A protein surface that mixes aromatic and aliphatic side chains with charged ones poses an awkward chemical problem: a partner must cover the nonpolar groups without leaving nearby charges stripped of water and unpaired. Here that surface belonged to a 4'-phosphopantetheinyl transferase domain-containing protein from Alphaproteobacteria, and the partner was a 91-residue helical minibinder. All structures and binding effects were computed rather than measured, and may be mistaken.

The target sequence was: MKPRFFKGSSTAAKLANRRRGVQDRGRSMSRHDIQLWAWSLDEEPLGGETLLTDEERDRAQRFVGPLLQRRFVAARAQLRALLGHHLGRDPRSLVFLLNEFGKPRLADHPGVHFSLSHSQDRALLAVSDGPEIGADLEMMRAVDHLDLARRYFHPEEVGAIERHRDPRQAFFRIWTLKEAVVKAIGLGLALPLDGFAVSIDGPRPVMAVAPPESPDAWWLHLEPGDYCRAVAVPGGGELGLIQRNV

The starting binder was: MKELREEAIEKIKKNGGSIKLVLLAMHVPLLKRLNVDEDTESEMDKLFDKLLKAVKNGDGMDIEEFEDILKEFFDKVEEVVEESKKKKKKK

Each round applied one or more swaps to the template, the best design so far. Swaps were carried forward only when the variant was predicted to bind better.

In the first round, p.Asn15Tyr with p.Lys46Tyr caused predicted binding to deteriorate sharply. The binder's loop residue Asn15 had hydrogen-bonded to target Gln120 and Arg141, whereas its Lys46, on helix 3, had no consistent contact. A bulky ring may have suited that polar spot poorly, but the variant could not be placed reliably and neither swap was isolated.

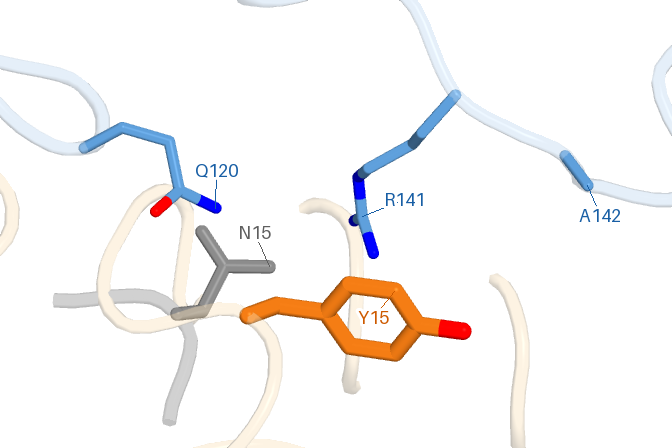
The p.Asn15Tyr swap, with the old side chain in gray, the new one in orange, and target Gln120, Arg141 and Ala142 in blue. Only one of the repeated predictions is pictured each time, with dashes for its possible hydrogen bonds; some don't hold up in repeat predictions, and the text doesn't count them.

Relative to the template, p.Lys11Arg with p.Ala25Glu was predicted to bind better. On binder helix 2, Ala25 had only grazed target Val143 and Leu148; Glu25 rested against both and formed a salt bridge with target Arg141. That pairing plausibly helped, whereas binder Arg11, on helix 1, brought a like charge near the same arginine, although their effects were not separated. Both swaps entered the template.

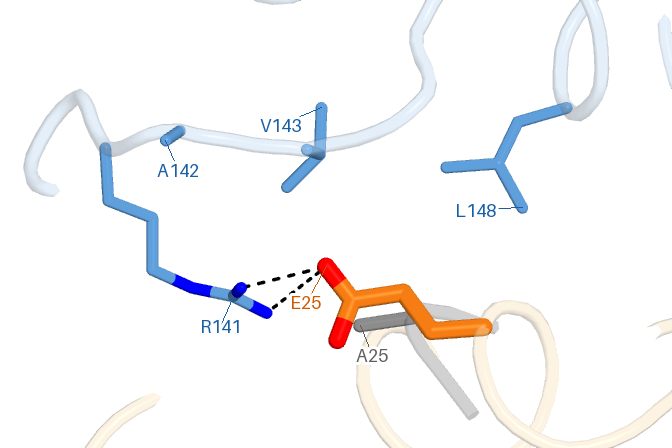
The p.Ala25Glu swap beside target Arg141, Val143 and Leu148.

For p.Ser18Asn, p.Lys20Leu, p.Leu24Trp and p.Glu25Trp together, computed binding was far lower. Binder Lys20 and Glu25 had paired with target Glu179 and Arg141, and binder Leu24 had lain against target Tyr152 and Trp175. Removing those charges while crowding helix 2 with large rings may have been responsible, but no dependable model of the complex emerged.

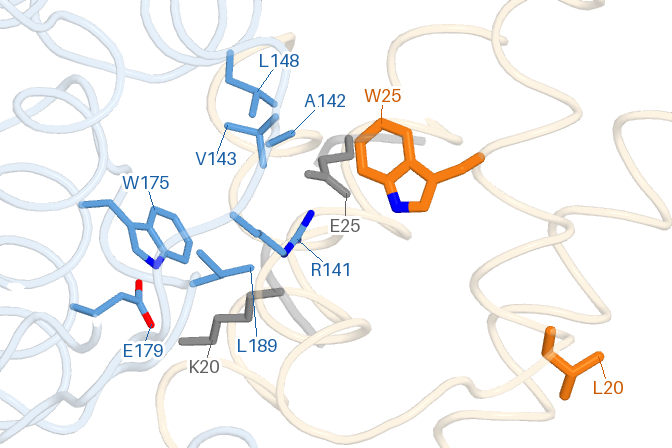
The p.Glu25Trp and p.Lys20Leu swaps, overlaid on the earlier pose, near target Arg141, Leu148, Trp175 and Glu179.

With p.Lys14Gln, p.His27Asp, p.Leu52Trp and p.Gly60Asn, the modelled interaction suffered. Binder His27 had hydrogen-bonded to target Arg151 and Tyr152, but Asp27 reached only the tyrosine. The binder shifted and its Asp45 lost a salt bridge to target Arg151, while its Trp52 preserved the contact with target Leu189. A weaker hold on the arginine was one possible cause.

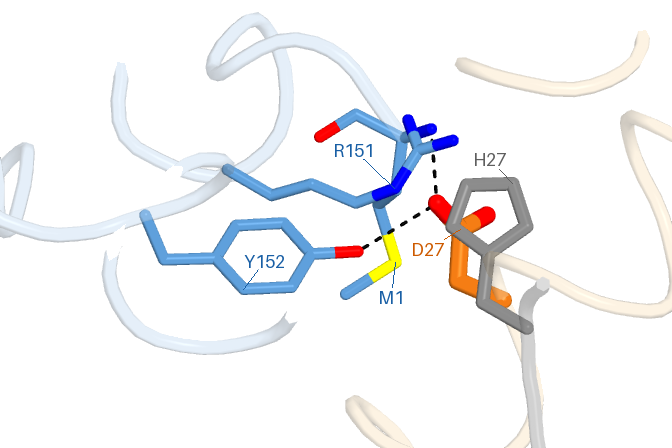
The p.His27Asp swap near target Arg151 and Tyr152.

Combining p.Lys20Arg, p.Leu24Val, p.His27Asp and p.Asp59Tyr made the design bind much worse in the prediction. Binder Arg20 kept the salt bridge to target Glu179, and binder Asp27 formed one with target Arg151. However, binder Val24 fell short of target Trp175, and the binder's loop position 59 lost its backbone hydrogen bond to target Arg59. The binder moved, also giving up the salt bridges of its Asp45 and Asp62.

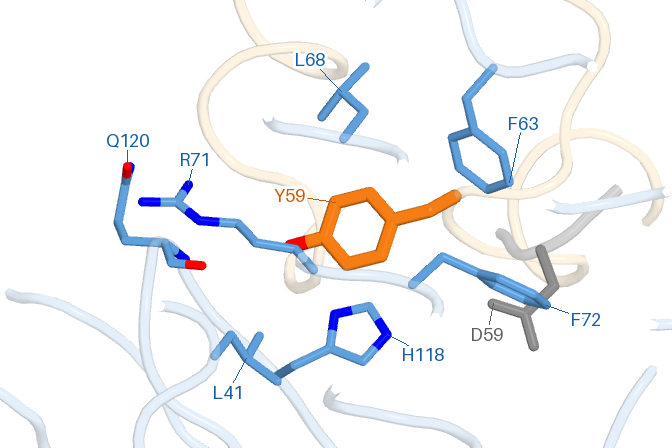
The p.Asp59Tyr swap, with the old binder overlaid on the new pose, near target Phe63, Leu68, Arg71 and Phe72.

The next round brought p.Ser18Ala, p.Lys20Arg, p.Leu21Ile and p.Leu31Ala, and predicted binding deteriorated. Binder Ile21 retained leucine's contacts with target Phe171, Phe172 and Trp175. Binder Arg20 still paired with target Glu179 but no longer lay against target Trp175 and Leu189, hinting that charge was only part of this position's role. The backbone hydrogen bond between binder Gly16 and target Gln120 also disappeared.

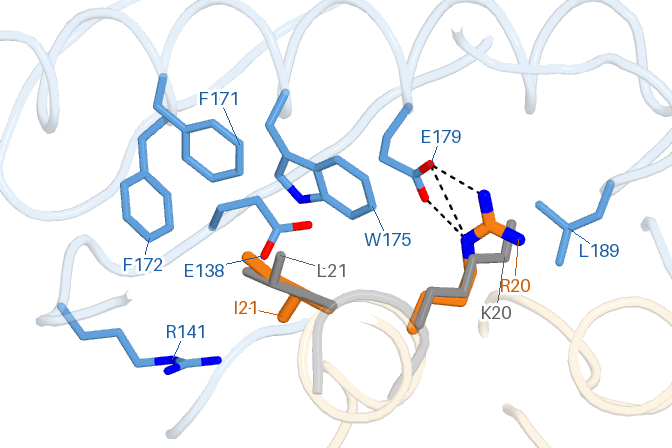
The p.Leu21Ile and p.Lys20Arg swaps among target Phe171, Phe172, Trp175 and Glu179.

Compared with the template, p.Val28Leu was expected to bind about equally well. This helix 2 position lost its contact with target Arg151, while binder Asn57 gained a backbone hydrogen bond with target Phe101. The changes may have offset each other, and valine stayed.

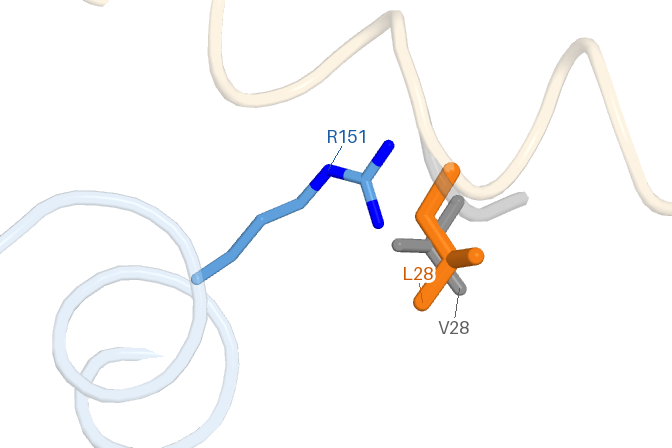
The p.Val28Leu swap beside target Arg151.

For p.Asn15Glu, p.Lys20His, p.Asn57Ser and p.Asp62Thr together, computed binding was higher. Binder His20 replaced the salt bridge to target Glu179 with a hydrogen bond and nestled against target Trp175, Leu189 and Leu193, a mixed setting that could suit a polar ring. In the binder's loops, Glu15 and Ser57 bonded backbone to backbone with target Gln120 and Phe101, respectively, while position 62 gave up its salt bridge to target Arg62. All four swaps joined the template, with none individually credited.

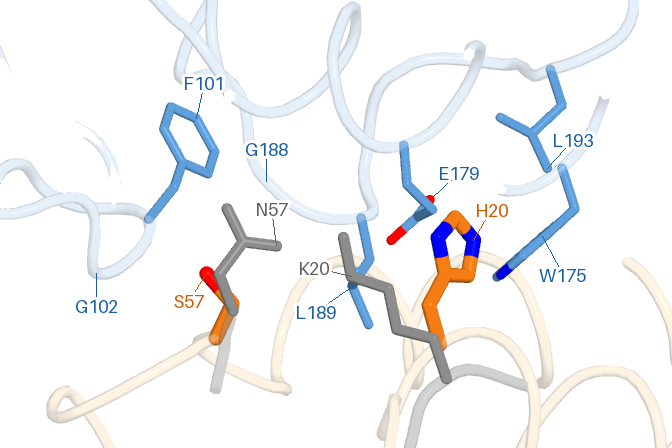
The p.Lys20His and p.Asn57Ser swaps with target Phe101, Trp175, Glu179, Leu189 and Leu193.

With p.Lys13Arg and p.Glu64Ala, the modelled interaction was essentially unaffected. Either basic residue at binder position 13 only brushed target Leu68, and alanine on helix 4 removed a marginal contact with target Arg62. Both positions appeared peripheral, and neither swap was kept.

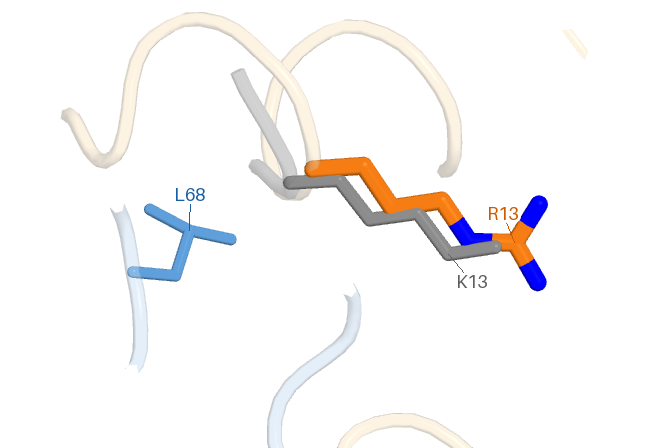
The p.Lys13Arg swap near target Leu68.

On its own, p.Lys56Tyr made predicted binding much worse. The binder's loop lysine had leaned on target Phe101, whereas tyrosine merely skimmed that residue and others nearby, including target Lys183 and Leu189. Binder His20 also lost touch with target Leu193. A rigid ring perhaps could not settle where the flexible chain had.

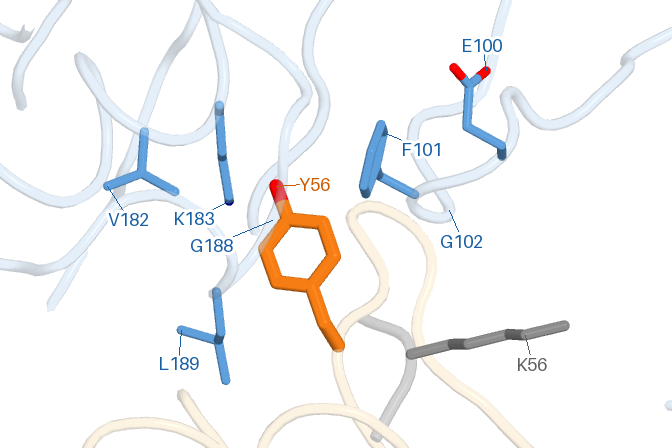
The p.Lys56Tyr swap among target Phe101, Val182, Lys183 and Leu189.

The result of p.Lys53Tyr was a steep deterioration in computed binding. Both side chains rested on target Ala190 from binder helix 3. Elsewhere, target Tyr152 gained a hydrogen bond from binder His27 and lost its contact with binder Val28. These modest changes did not explain so large an effect.

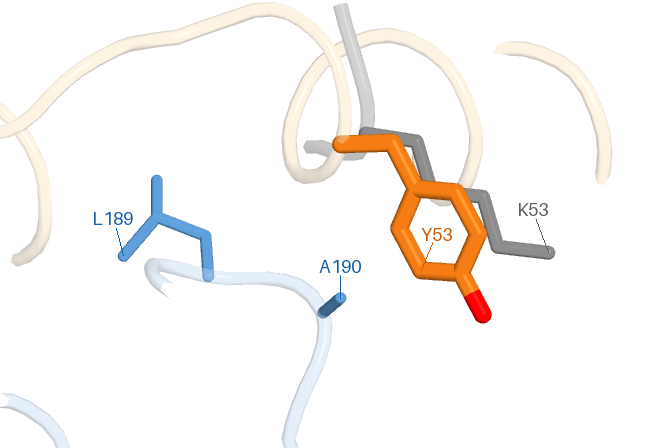
The p.Lys53Tyr swap beside target Leu189 and Ala190.

Against the template, p.Phe48Val with p.Asp59Trp was predicted to bind far worse. Binder Asp59 had formed salt bridges with target Arg59 and Arg76; tryptophan traded them for packing against target Arg76, Leu79, Phe96, Leu98 and Pro104. On binder helix 3, Val48 lost the contact that phenylalanine had made with target Tyr152. The added packing apparently could not repay these combined losses.

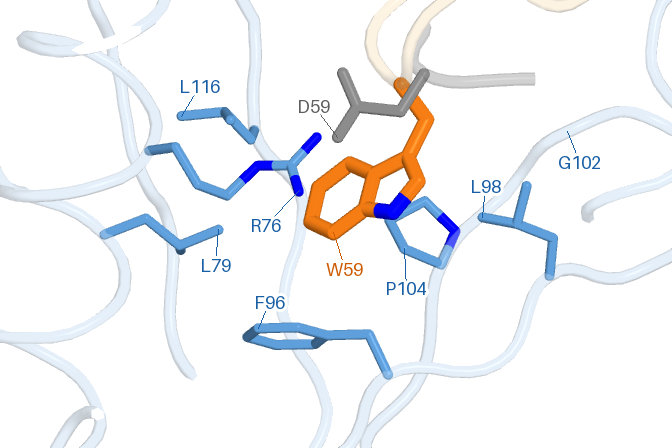
The p.Asp59Trp swap among target Arg76, Leu79, Phe96, Leu98 and Pro104.

For p.Lys13Ile with p.Glu64Tyr, modelled binding was lower. Binder Ile13 remained at the fringe of target Leu68, and binder Tyr64 settled against target Arg62. Neither local change offered an explanation, although the loss of a salt bridge between binder Lys32 and target Asp147 may have contributed.

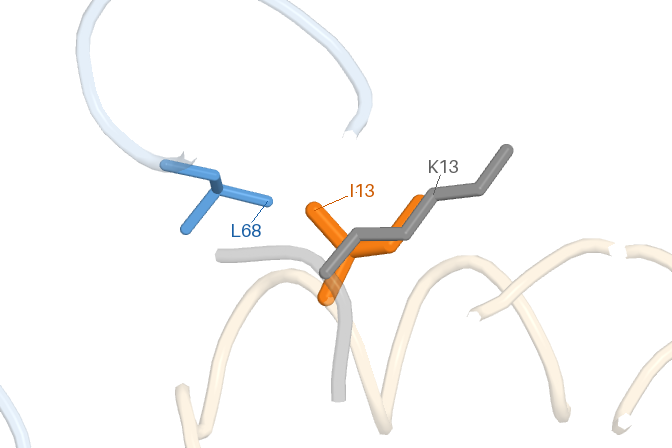
The p.Lys13Ile swap near target Leu68.

With p.Asp59Thr alone, the predicted interaction suffered badly. Neutral threonine scarcely reached target Arg59 and Arg76, the salt bridges vanished, and the binder shifted. This round isolated position 59 and, in agreement with the tyrosine and tryptophan variants, suggested that a negative charge there anchored the loop.

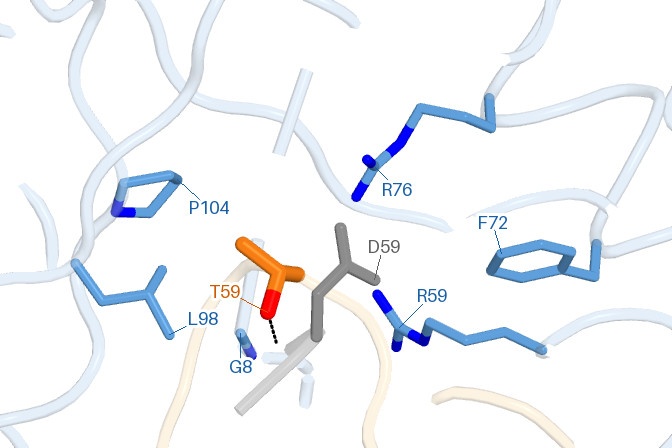
The p.Asp59Thr swap with target Arg59, Arg76, Leu98 and Pro104.

Introducing p.Gly16Pro made the design bind better in the computation. The binder's loop glycine had lightly touched target His118, and proline did little more with target Phe63. The adjacent binder Glu15, however, exchanged packing against target Gln120 for packing against Ser119 and a new hydrogen bond to the Gln120 backbone. Proline restricts backbone motion and may have held the loop in a useful shape. It became part of the template.

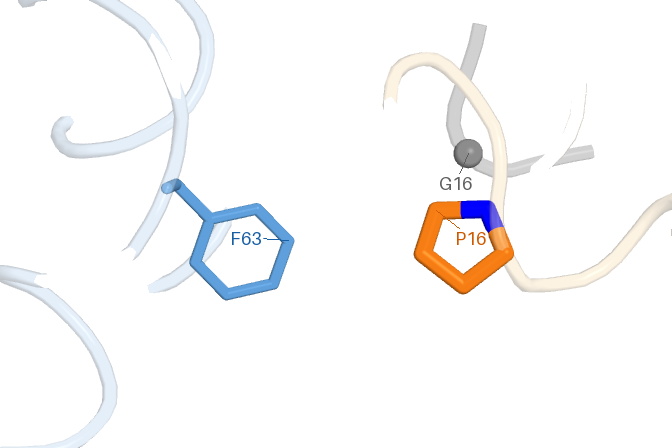
The p.Gly16Pro swap, with the old binder overlaid on the new pose, near target Phe63.

After p.Leu21Met, p.Val28Gln, p.Glu41Leu and p.Gly60Asn, predicted binding deteriorated greatly. Binder Met21 lacked leucine's contact with target Phe172, and binder Leu41 could not sustain the salt bridge to target Arg151. Binder Gln28 hydrogen-bonded to that arginine but abandoned target Tyr152, as did binder Phe48. New contacts from binder Asn60 to target Leu98 and Gly102 seemingly did not compensate.

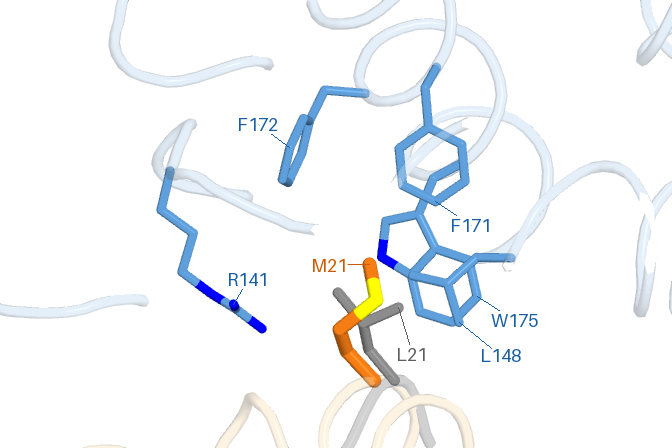
The p.Leu21Met swap among target Phe171, Phe172 and Trp175.

Relative to the template, p.Leu24Val was expected to bind worse. Valine still met target Tyr152 and Trp175, but binder Val28 and Phe48 lost contact with that tyrosine, and binder Leu31 with target Arg151. The longer leucine may therefore have supported the packing around it.

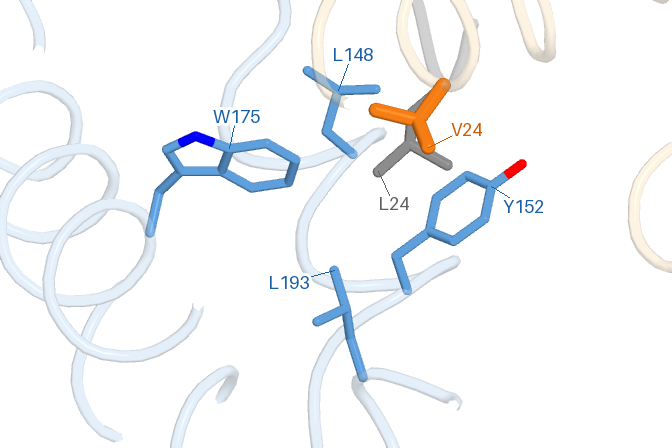
The p.Leu24Val swap with target Leu148, Tyr152, Trp175 and Leu193.

For p.Met44Leu, computed binding was steady. Neither side chain at this helix 3 position engaged the target consistently, which fitted the lack of effect, and methionine remained.

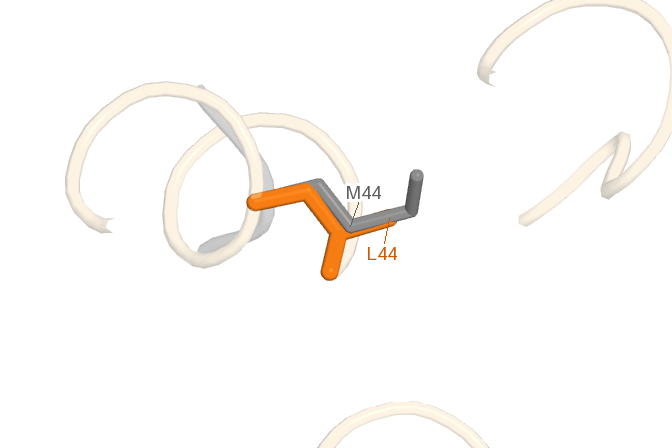
The p.Met44Leu swap, with no target residue close enough to be drawn.

The best design overall carried p.Lys11Arg, p.Asn15Glu, p.Gly16Pro, p.Lys20His, p.Ala25Glu, p.Asn57Ser and p.Asp62Thr. It was predicted to bind far better than the starting binder, through a confidently modelled interface.

Its sequence was: MKELREEAIERIKKEPGSIHLVLLEMHVPLLKRLNVDEDTESEMDKLFDKLLKAVKSGDGMTIEEFEDILKEFFDKVEEVVEESKKKKKKK

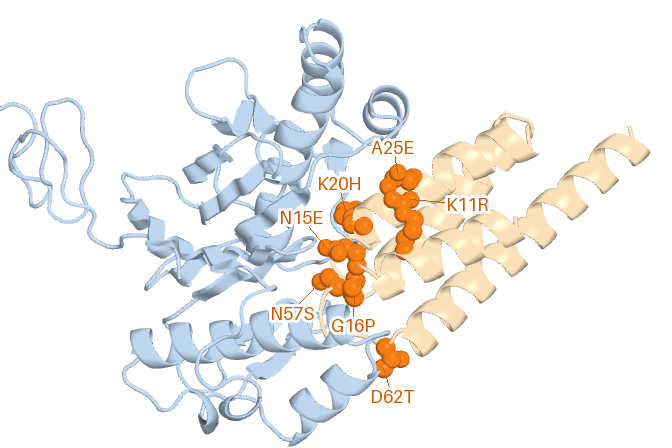
The whole final complex, with the target in pale blue, the binder in pale orange, and side chains that differ from the start as orange spheres.

Taken together, the predictions favored closely fitted nonpolar side chains at the center of the interface: binder Leu21 against target Phe171, Phe172 and Trp175, and binder Leu24, Val28 and Phe48 around target Tyr152. Binder His20 added packing and a hydrogen bond to target Glu179, although it was never tested alone. Around this center they favored complementary charges, most clearly binder Asp59 facing target Arg59 and Arg76. Support was less direct for binder Glu25 facing target Arg141, binder Glu41 and Asp45 facing target Arg151, and binder Lys32 facing target Asp147.

In the binder's loops, the predictions favored proline at position 16, accompanied by hydrogen bonds from positions 15 and 57 to the target backbone. They disfavored removing the charge at binder position 59, shortening its Leu24, or replacing its Lys53 or Lys56 with tyrosine. Despite the target's many aromatic residues, every variant that introduced tyrosine or tryptophan was predicted to bind worse, so the calculations favored preserving fit and charge pairing over adding bulk.